# Designing a minibinder for a bacterial cupin domain-containing protein

Target sequence: MVVEFRFAEKGAEGKLHHHPHIQSTYVKSGRFEFSVDGEKTIVKAGDSFVIPSNVVHGCVCLEPGELIDSFTPRRDDFLV

Starting binder: LPKFKSIDELAEYIKKDLEEAAKEEGIELTVEVERDGDNVILYFEDKDGKNRLTIIIDKDGEMHMVIEDFSAKFMNMLYESEFFKEVF

Nothing here is measured: all structures and effects on binding are model predictions.

## Round 1

Would p.Met63Leu be expected to raise or lower binding relative to the starting binder?

Prediction: Neither, most likely. Leucine keeps this strand position's hydrophobic packing against target Met1 and Phe78. Its backbone hydrogen bond to target Val2 disappears, while binder Asp69 gains one to target Arg6. The starting binder remains the current lead.

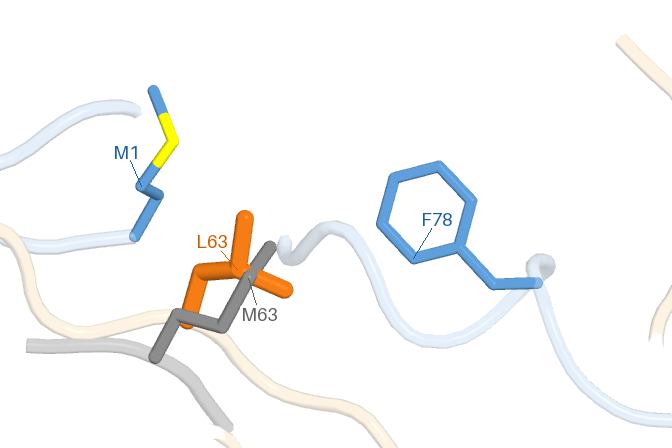
Binder p.Met63Leu beside target Met1 and Phe78, with the old side chain gray, the new one orange and target residues blue. These views use one predicted model apiece and draw its polar contacts as dashes; a bond that most other predictions lack is treated as absent in the text.

## Round 2

Is the interaction likely to be reinforced by p.Met63Gln?

Prediction: Yes, and this becomes the current lead. Polar glutamine retains only the contact with target Met1. However, binder Lys3 now meets target Phe78 and Val80, and binder Phe83 hydrogen-bonds to target Arg75, so the benefit may be indirect.

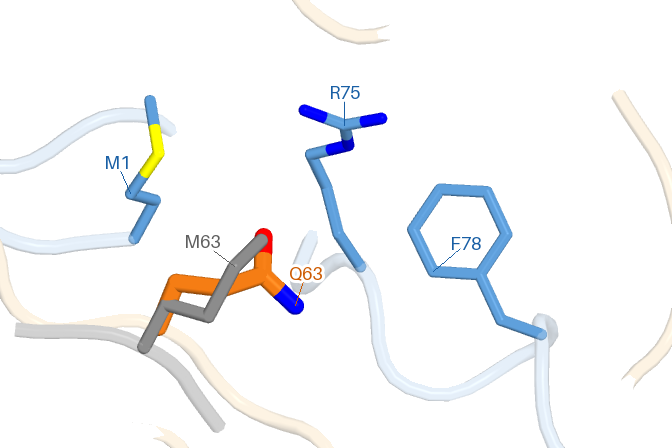
Binder p.Met63Gln with target Met1, Arg75 and Phe78.

## Round 3

Is p.Glu86Asp better, worse or a tie?

Prediction: A tie, so it is set aside. The loop glutamate only grazes target His21. The shorter aspartate keeps the charge and adds a hydrogen bond involving the backbone there, without evident benefit.

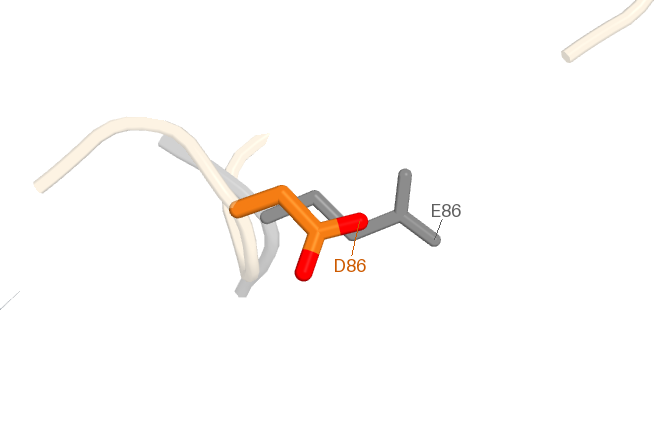
Binder p.Glu86Asp, with no target residue near enough to draw.

## Round 4

Should p.Leu1Gln + p.Gly61Ile + p.Val87Tyr bind better or worse than the current lead?

Prediction: Worse. Binder Gln1 adds contact with target Arg75, Ile61 with target Leu79, and Tyr87 with target His21 and Phe71. Yet binder Ile7 loses target Leu79, and binder Phe88 loses target Phe71. The larger side chains may displace their neighbours, but none can be blamed individually.

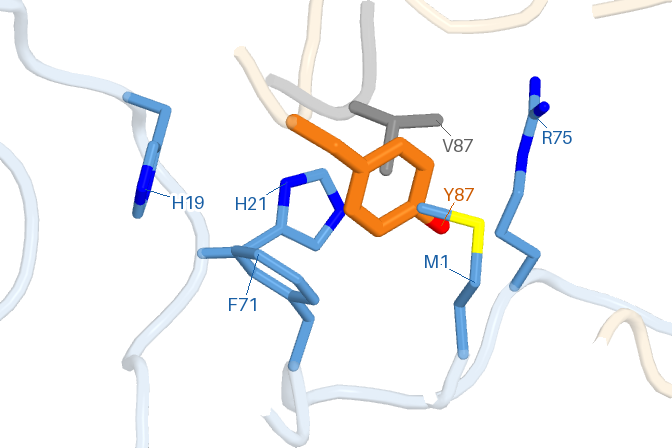
Binder p.Val87Tyr with target Met1, His19, His21, Phe71 and Arg75.

## Round 5

How does p.Val66Ile + p.Ile67Val + p.Phe88Val affect recognition of the target?

Prediction: Recognition looks essentially the same, and the current lead stays. Binder Ile66 still lies against target Glu4 and Arg6, while Val67 keeps its backbone pairing but loses target Val3. Binder Val88 trades aromatic packing on target Met1, Val3 and Phe71 for a backbone hydrogen bond to target His17. Gains and losses may cancel.

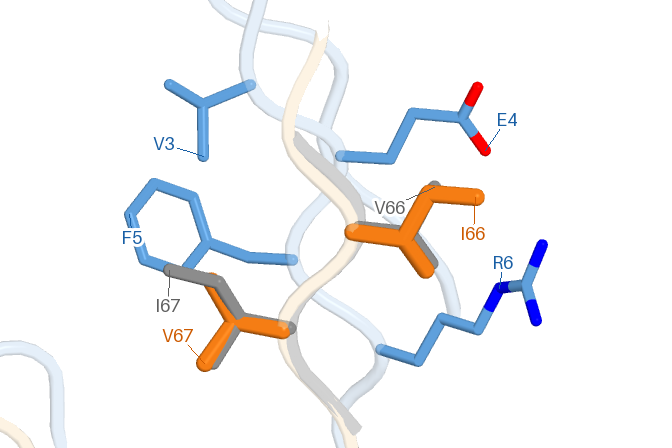
Binder p.Ile67Val + p.Val66Ile with target Val3, Glu4, Phe5 and Arg6.

## Round 6

Would p.Gln63Ser be expected to raise or lower binding?

Prediction: Lower it, most likely. Serine hardly reaches target Met1, and the binder Lys3 and Phe83 contacts gained in round 2 vanish. Polarity alone seems insufficient; length probably matters too.

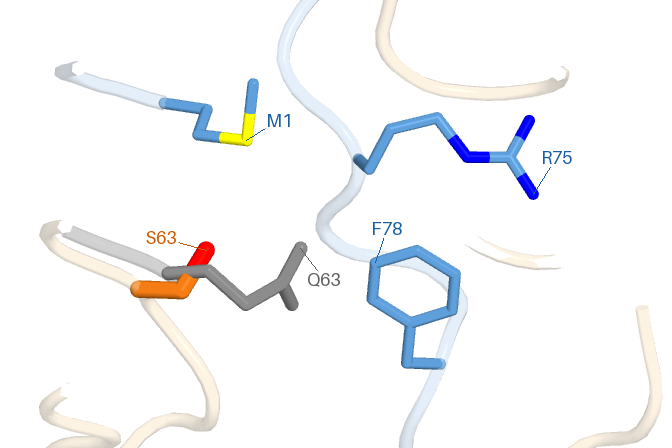
Binder p.Gln63Ser with target Met1, Arg75 and Phe78.

## Round 7

Is the interaction likely to be reinforced by p.Ile67Val + p.Glu86Asp + p.Phe88Val?

Prediction: Yes, and all three enter the current lead. Binder Val67 keeps its strand pairing. Binder Asp86 rests on target Pro20 and pairs backbones with target His21, while Val88 makes backbone hydrogen bonds to target His17 and His19. Each substitution has appeared in a tie, so they may work together, seating the binder's tail along this histidine-rich loop.

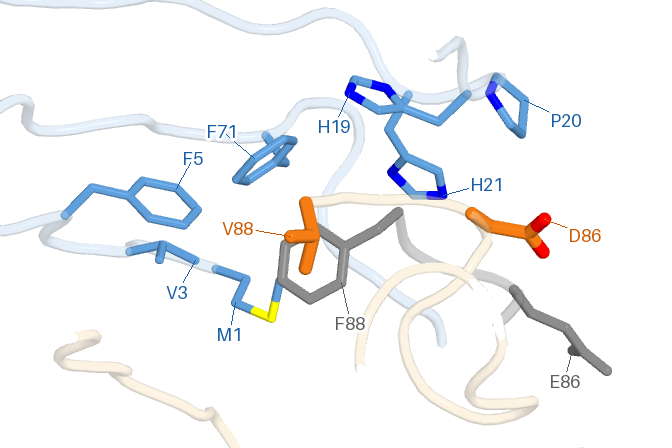
Binder p.Phe88Val + p.Glu86Asp with target Met1, His19, Pro20, His21 and Phe71.

## Round 8

Is p.Phe84Leu better, worse or a tie?

Prediction: Worse. The phenyl ring in this loop presses against target Met1, which leucine merely brushes. Hydrogen bonds from binder Asp86 to target His21 and binder Val88 to target His19 also go, suggesting that the ring steadies the tail.

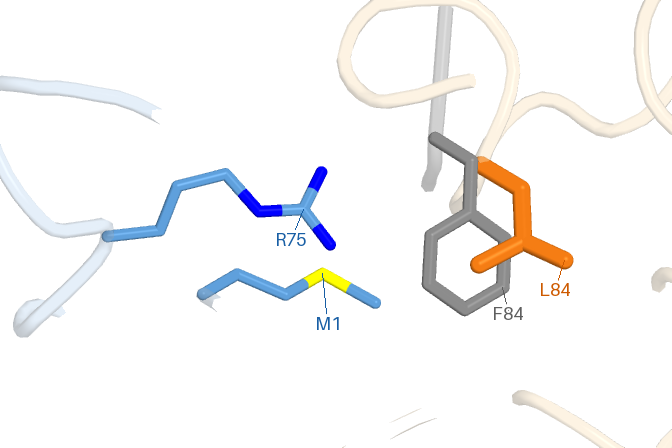
Binder p.Phe84Leu with target Met1 and Arg75.

## Round 9

Should p.Val66Gln bind better or worse than the current lead?

Prediction: Worse. Glutamine keeps target Glu4 but loses Arg6, and binder Val88 loses its hydrogen bond to target His19. Valine and the isoleucine of round 5 both branch near the backbone, a shape that suits strands and may help here.

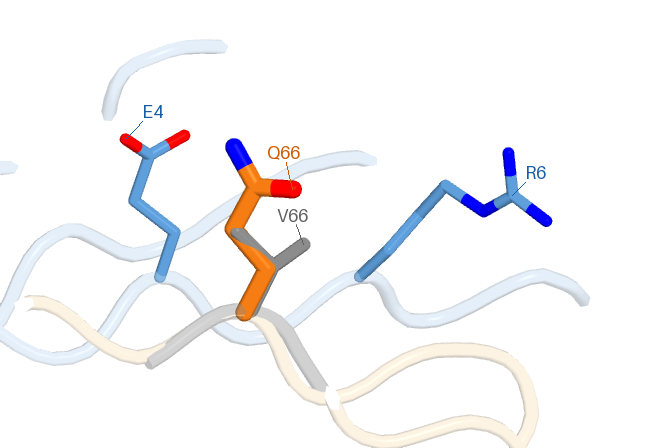
Binder p.Val66Gln with target Glu4 and Arg6.

## Round 10

How does p.Asp86Thr affect recognition?

Prediction: Recognition suffers greatly. Threonine leaves target Pro20 and His21 for Phe78, while binder Phe83 loses target Arg75 and binder Phe84 loses target Met1. The tail appears to shift, perhaps because it needs aspartate's charge or loop-forming geometry.

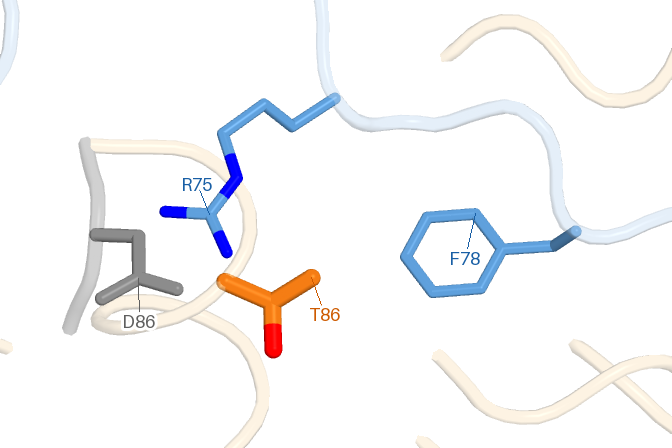
Binder p.Asp86Thr with target Arg75 and Phe78, the old binder superposed on the new pose.

## Round 11

Would p.Gln63Pro be expected to raise or lower binding?

Prediction: Lower it sharply, most likely. Proline still touches target Met1, but it lacks a backbone NH and probably distorts the strand. Binder Met65 loses target Met1, and hydrogen bonds from binder Lys3 to target Asp77 and binder Asp86 to target His21 disappear.

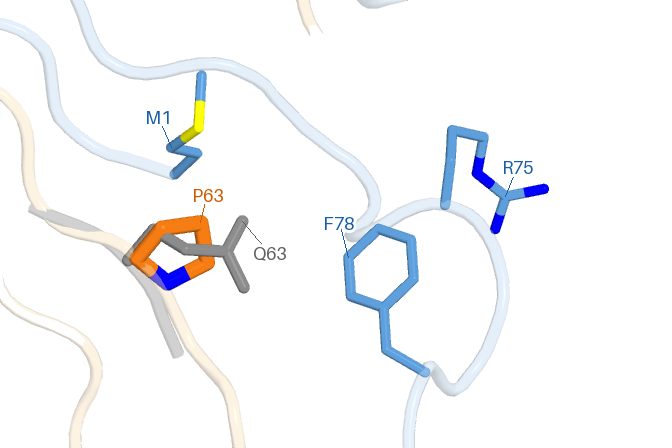
Binder p.Gln63Pro with target Met1, Arg75 and Phe78.

## Round 12

Is the interaction likely to be reinforced by p.Met65His?

Prediction: No, it is likely to be badly undermined. Histidine preserves this strand position's packing on target Met1 and Val3 and its backbone pairing with target Val2 and Glu4. However, binder Phe83, Phe84 and Asp86 all lose contacts. A rigid, polar ring may fit this hydrophobic spot less well than flexible methionine.

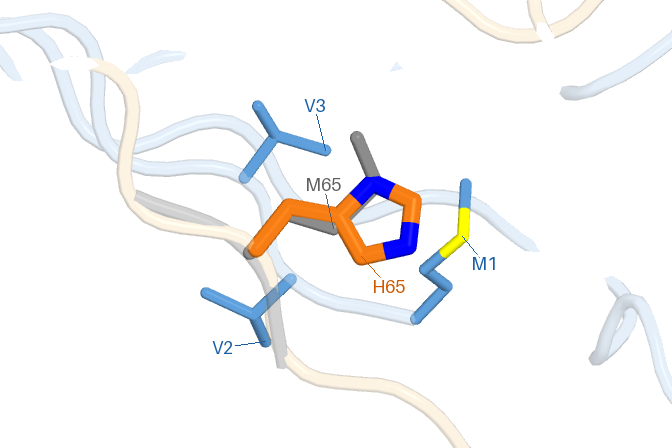
Binder p.Met65His with target Met1, Val2 and Val3.

## Round 13

Is p.Asp60Phe + p.Phe70Tyr + p.Phe83Gln better, worse or a tie?

Prediction: Worse. Binder position 60 stays peripheral, Tyr70 extends to target Glu13 and Gly14, and Gln83 trades packing on target Arg75 for another hydrogen bond to it. Binder Lys3 loses its bond to target Asp77, and binder Tyr79 leaves target Lys15. These mixed changes identify no single cause.

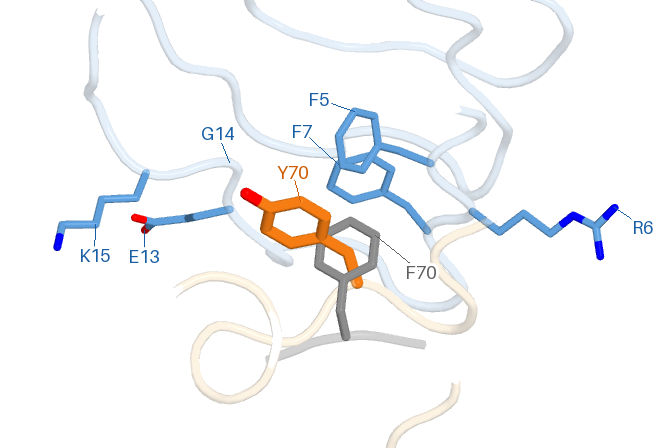
Binder p.Phe70Tyr with target Phe5, Arg6, Phe7, Glu13, Gly14 and Lys15.

## Round 14

Should p.Phe70Gln bind better or worse than the current lead?

Prediction: Better, and it takes over as the current lead. This loop position gives up target Phe5 and Phe7 to pair backbones with target Glu9, and binder Asp69 does likewise with target Ala8. Binder Glu25 gains a salt bridge to target Lys15, while binder Glu68 loses one to target Arg6. Removing the ring may let the backbone pairing run further.

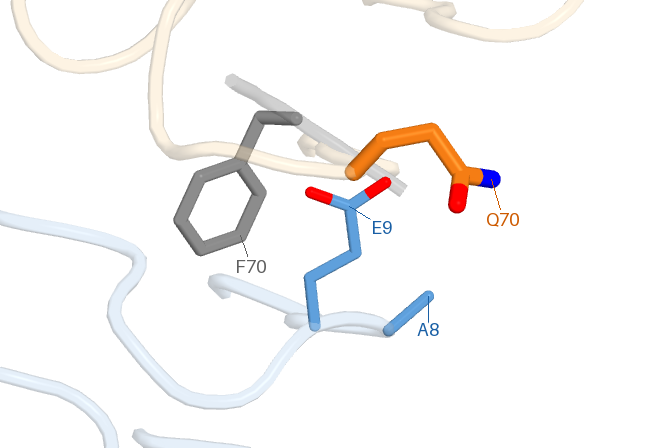
Binder p.Phe70Gln with target Ala8 and Glu9, the old binder superposed on the new pose.

## Round 15

How does p.Ile7Val + p.Glu62Ala + p.Met75His affect recognition?

Prediction: Recognition suffers. In the binder's helices, Val7 scarcely reaches target Leu79, and His75 keeps target Phe5 and Phe7 but loses Gly14 and Cys59. On the strand, Ala62 forfeits the salt bridge to target Arg74 and the hydrogen bond to target Met1. Any of these losses could contribute.

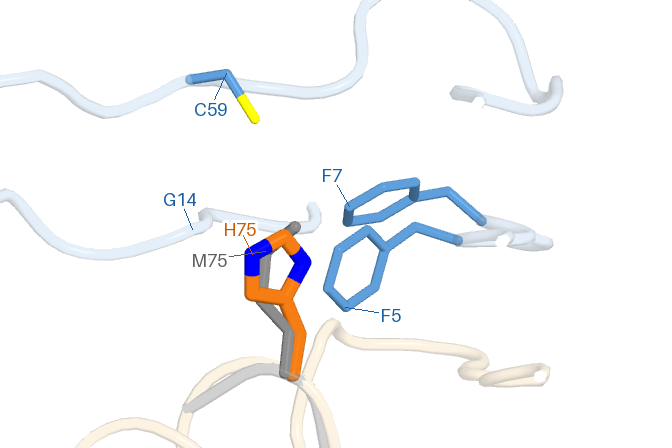
Binder p.Met75His with target Phe5, Phe7, Gly14 and Cys59.

## Round 16

Would p.Met65Tyr be expected to raise or lower binding?

Prediction: Lower it greatly, most likely. Tyrosine still meets target Met1 and Val3 but loses the backbone bond to target Val2, and binder Glu62 and Gln63 lose target Met1. As with histidine, a ring seems hard to accommodate here.

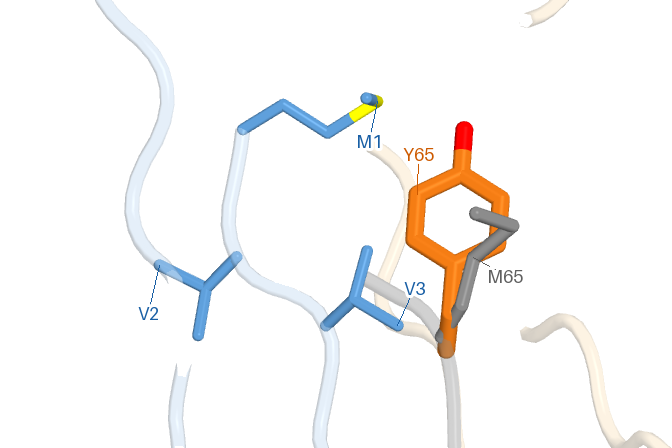
Binder p.Met65Tyr with target Met1, Val2 and Val3.

## Round 17

Is the interaction likely to be reinforced by p.Pro2Asp + p.Lys3Arg + p.Leu78Tyr?

Prediction: No, it is likely to be severely undermined. Binder position 2 remains marginal. Binder Arg3, though still positive, loses lysine's hydrogen bond to target Asp77 and its packing on target Phe78 and Val80. In the second helix, binder Tyr78 loses leucine's contact with target Phe5. Separate hydrophobic patches loosen, but individual effects are unresolved.

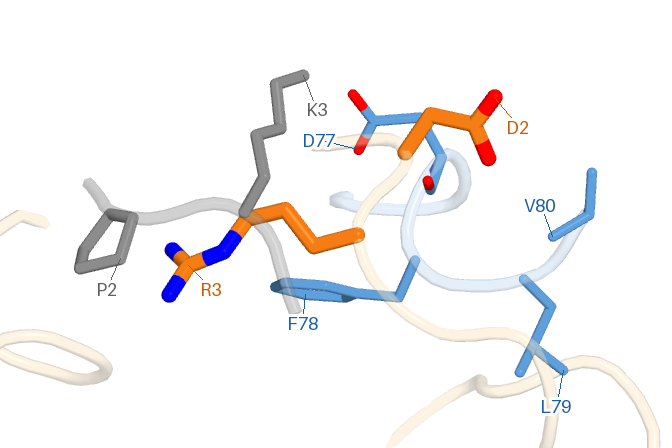
Binder p.Lys3Arg + p.Pro2Asp with target Asp77, Phe78, Leu79 and Val80.

## What the predictions favor

The best design comes from round 14 and carries p.Met63Gln + p.Ile67Val + p.Phe70Gln + p.Glu86Asp + p.Phe88Val. It is predicted to bind far better than the start, with a confidently modelled interface.

Final binder: LPKFKSIDELAEYIKKDLEEAAKEEGIELTVEVERDGDNVILYFEDKDGKNRLTIIIDKDGEQHMVVEDQSAKFMNMLYESEFFKDVV

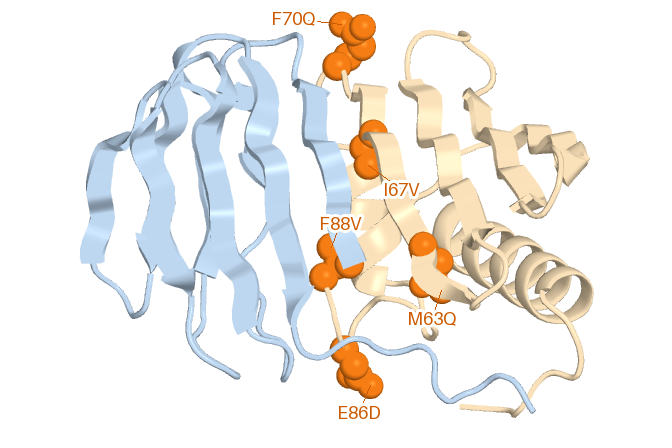
The final complex, with the target pale blue, the binder pale orange and substituted side chains as orange spheres.

The predictions favor a binder strand and adjoining loop that pair backbones with the target from Val2 to Glu9. Along it they prefer glutamine at binder positions 63 and 70, flexible, hydrophobic methionine at 65, and a branched side chain such as valine at 66.

In the binder's tail, they favor aromatic Phe84 against target Met1, and Asp86 combined with small Val67 and Val88, the latter beside target His17 and His19. Asp86 has no steady target contact in the final model, so its role may be structural.

Binder Lys3, Phe4 and Ile7 hold target Phe78 to Val80, hydrophobic Met75 and Leu78 cover target Phe5, and acidic Glu62 pairs with target Arg74. None of these is tested alone, so keeping them is more tentative advice.

The predictions argue against proline or serine at binder position 63, rings at 65, glutamine at 66, leucine at 84 and threonine at 86.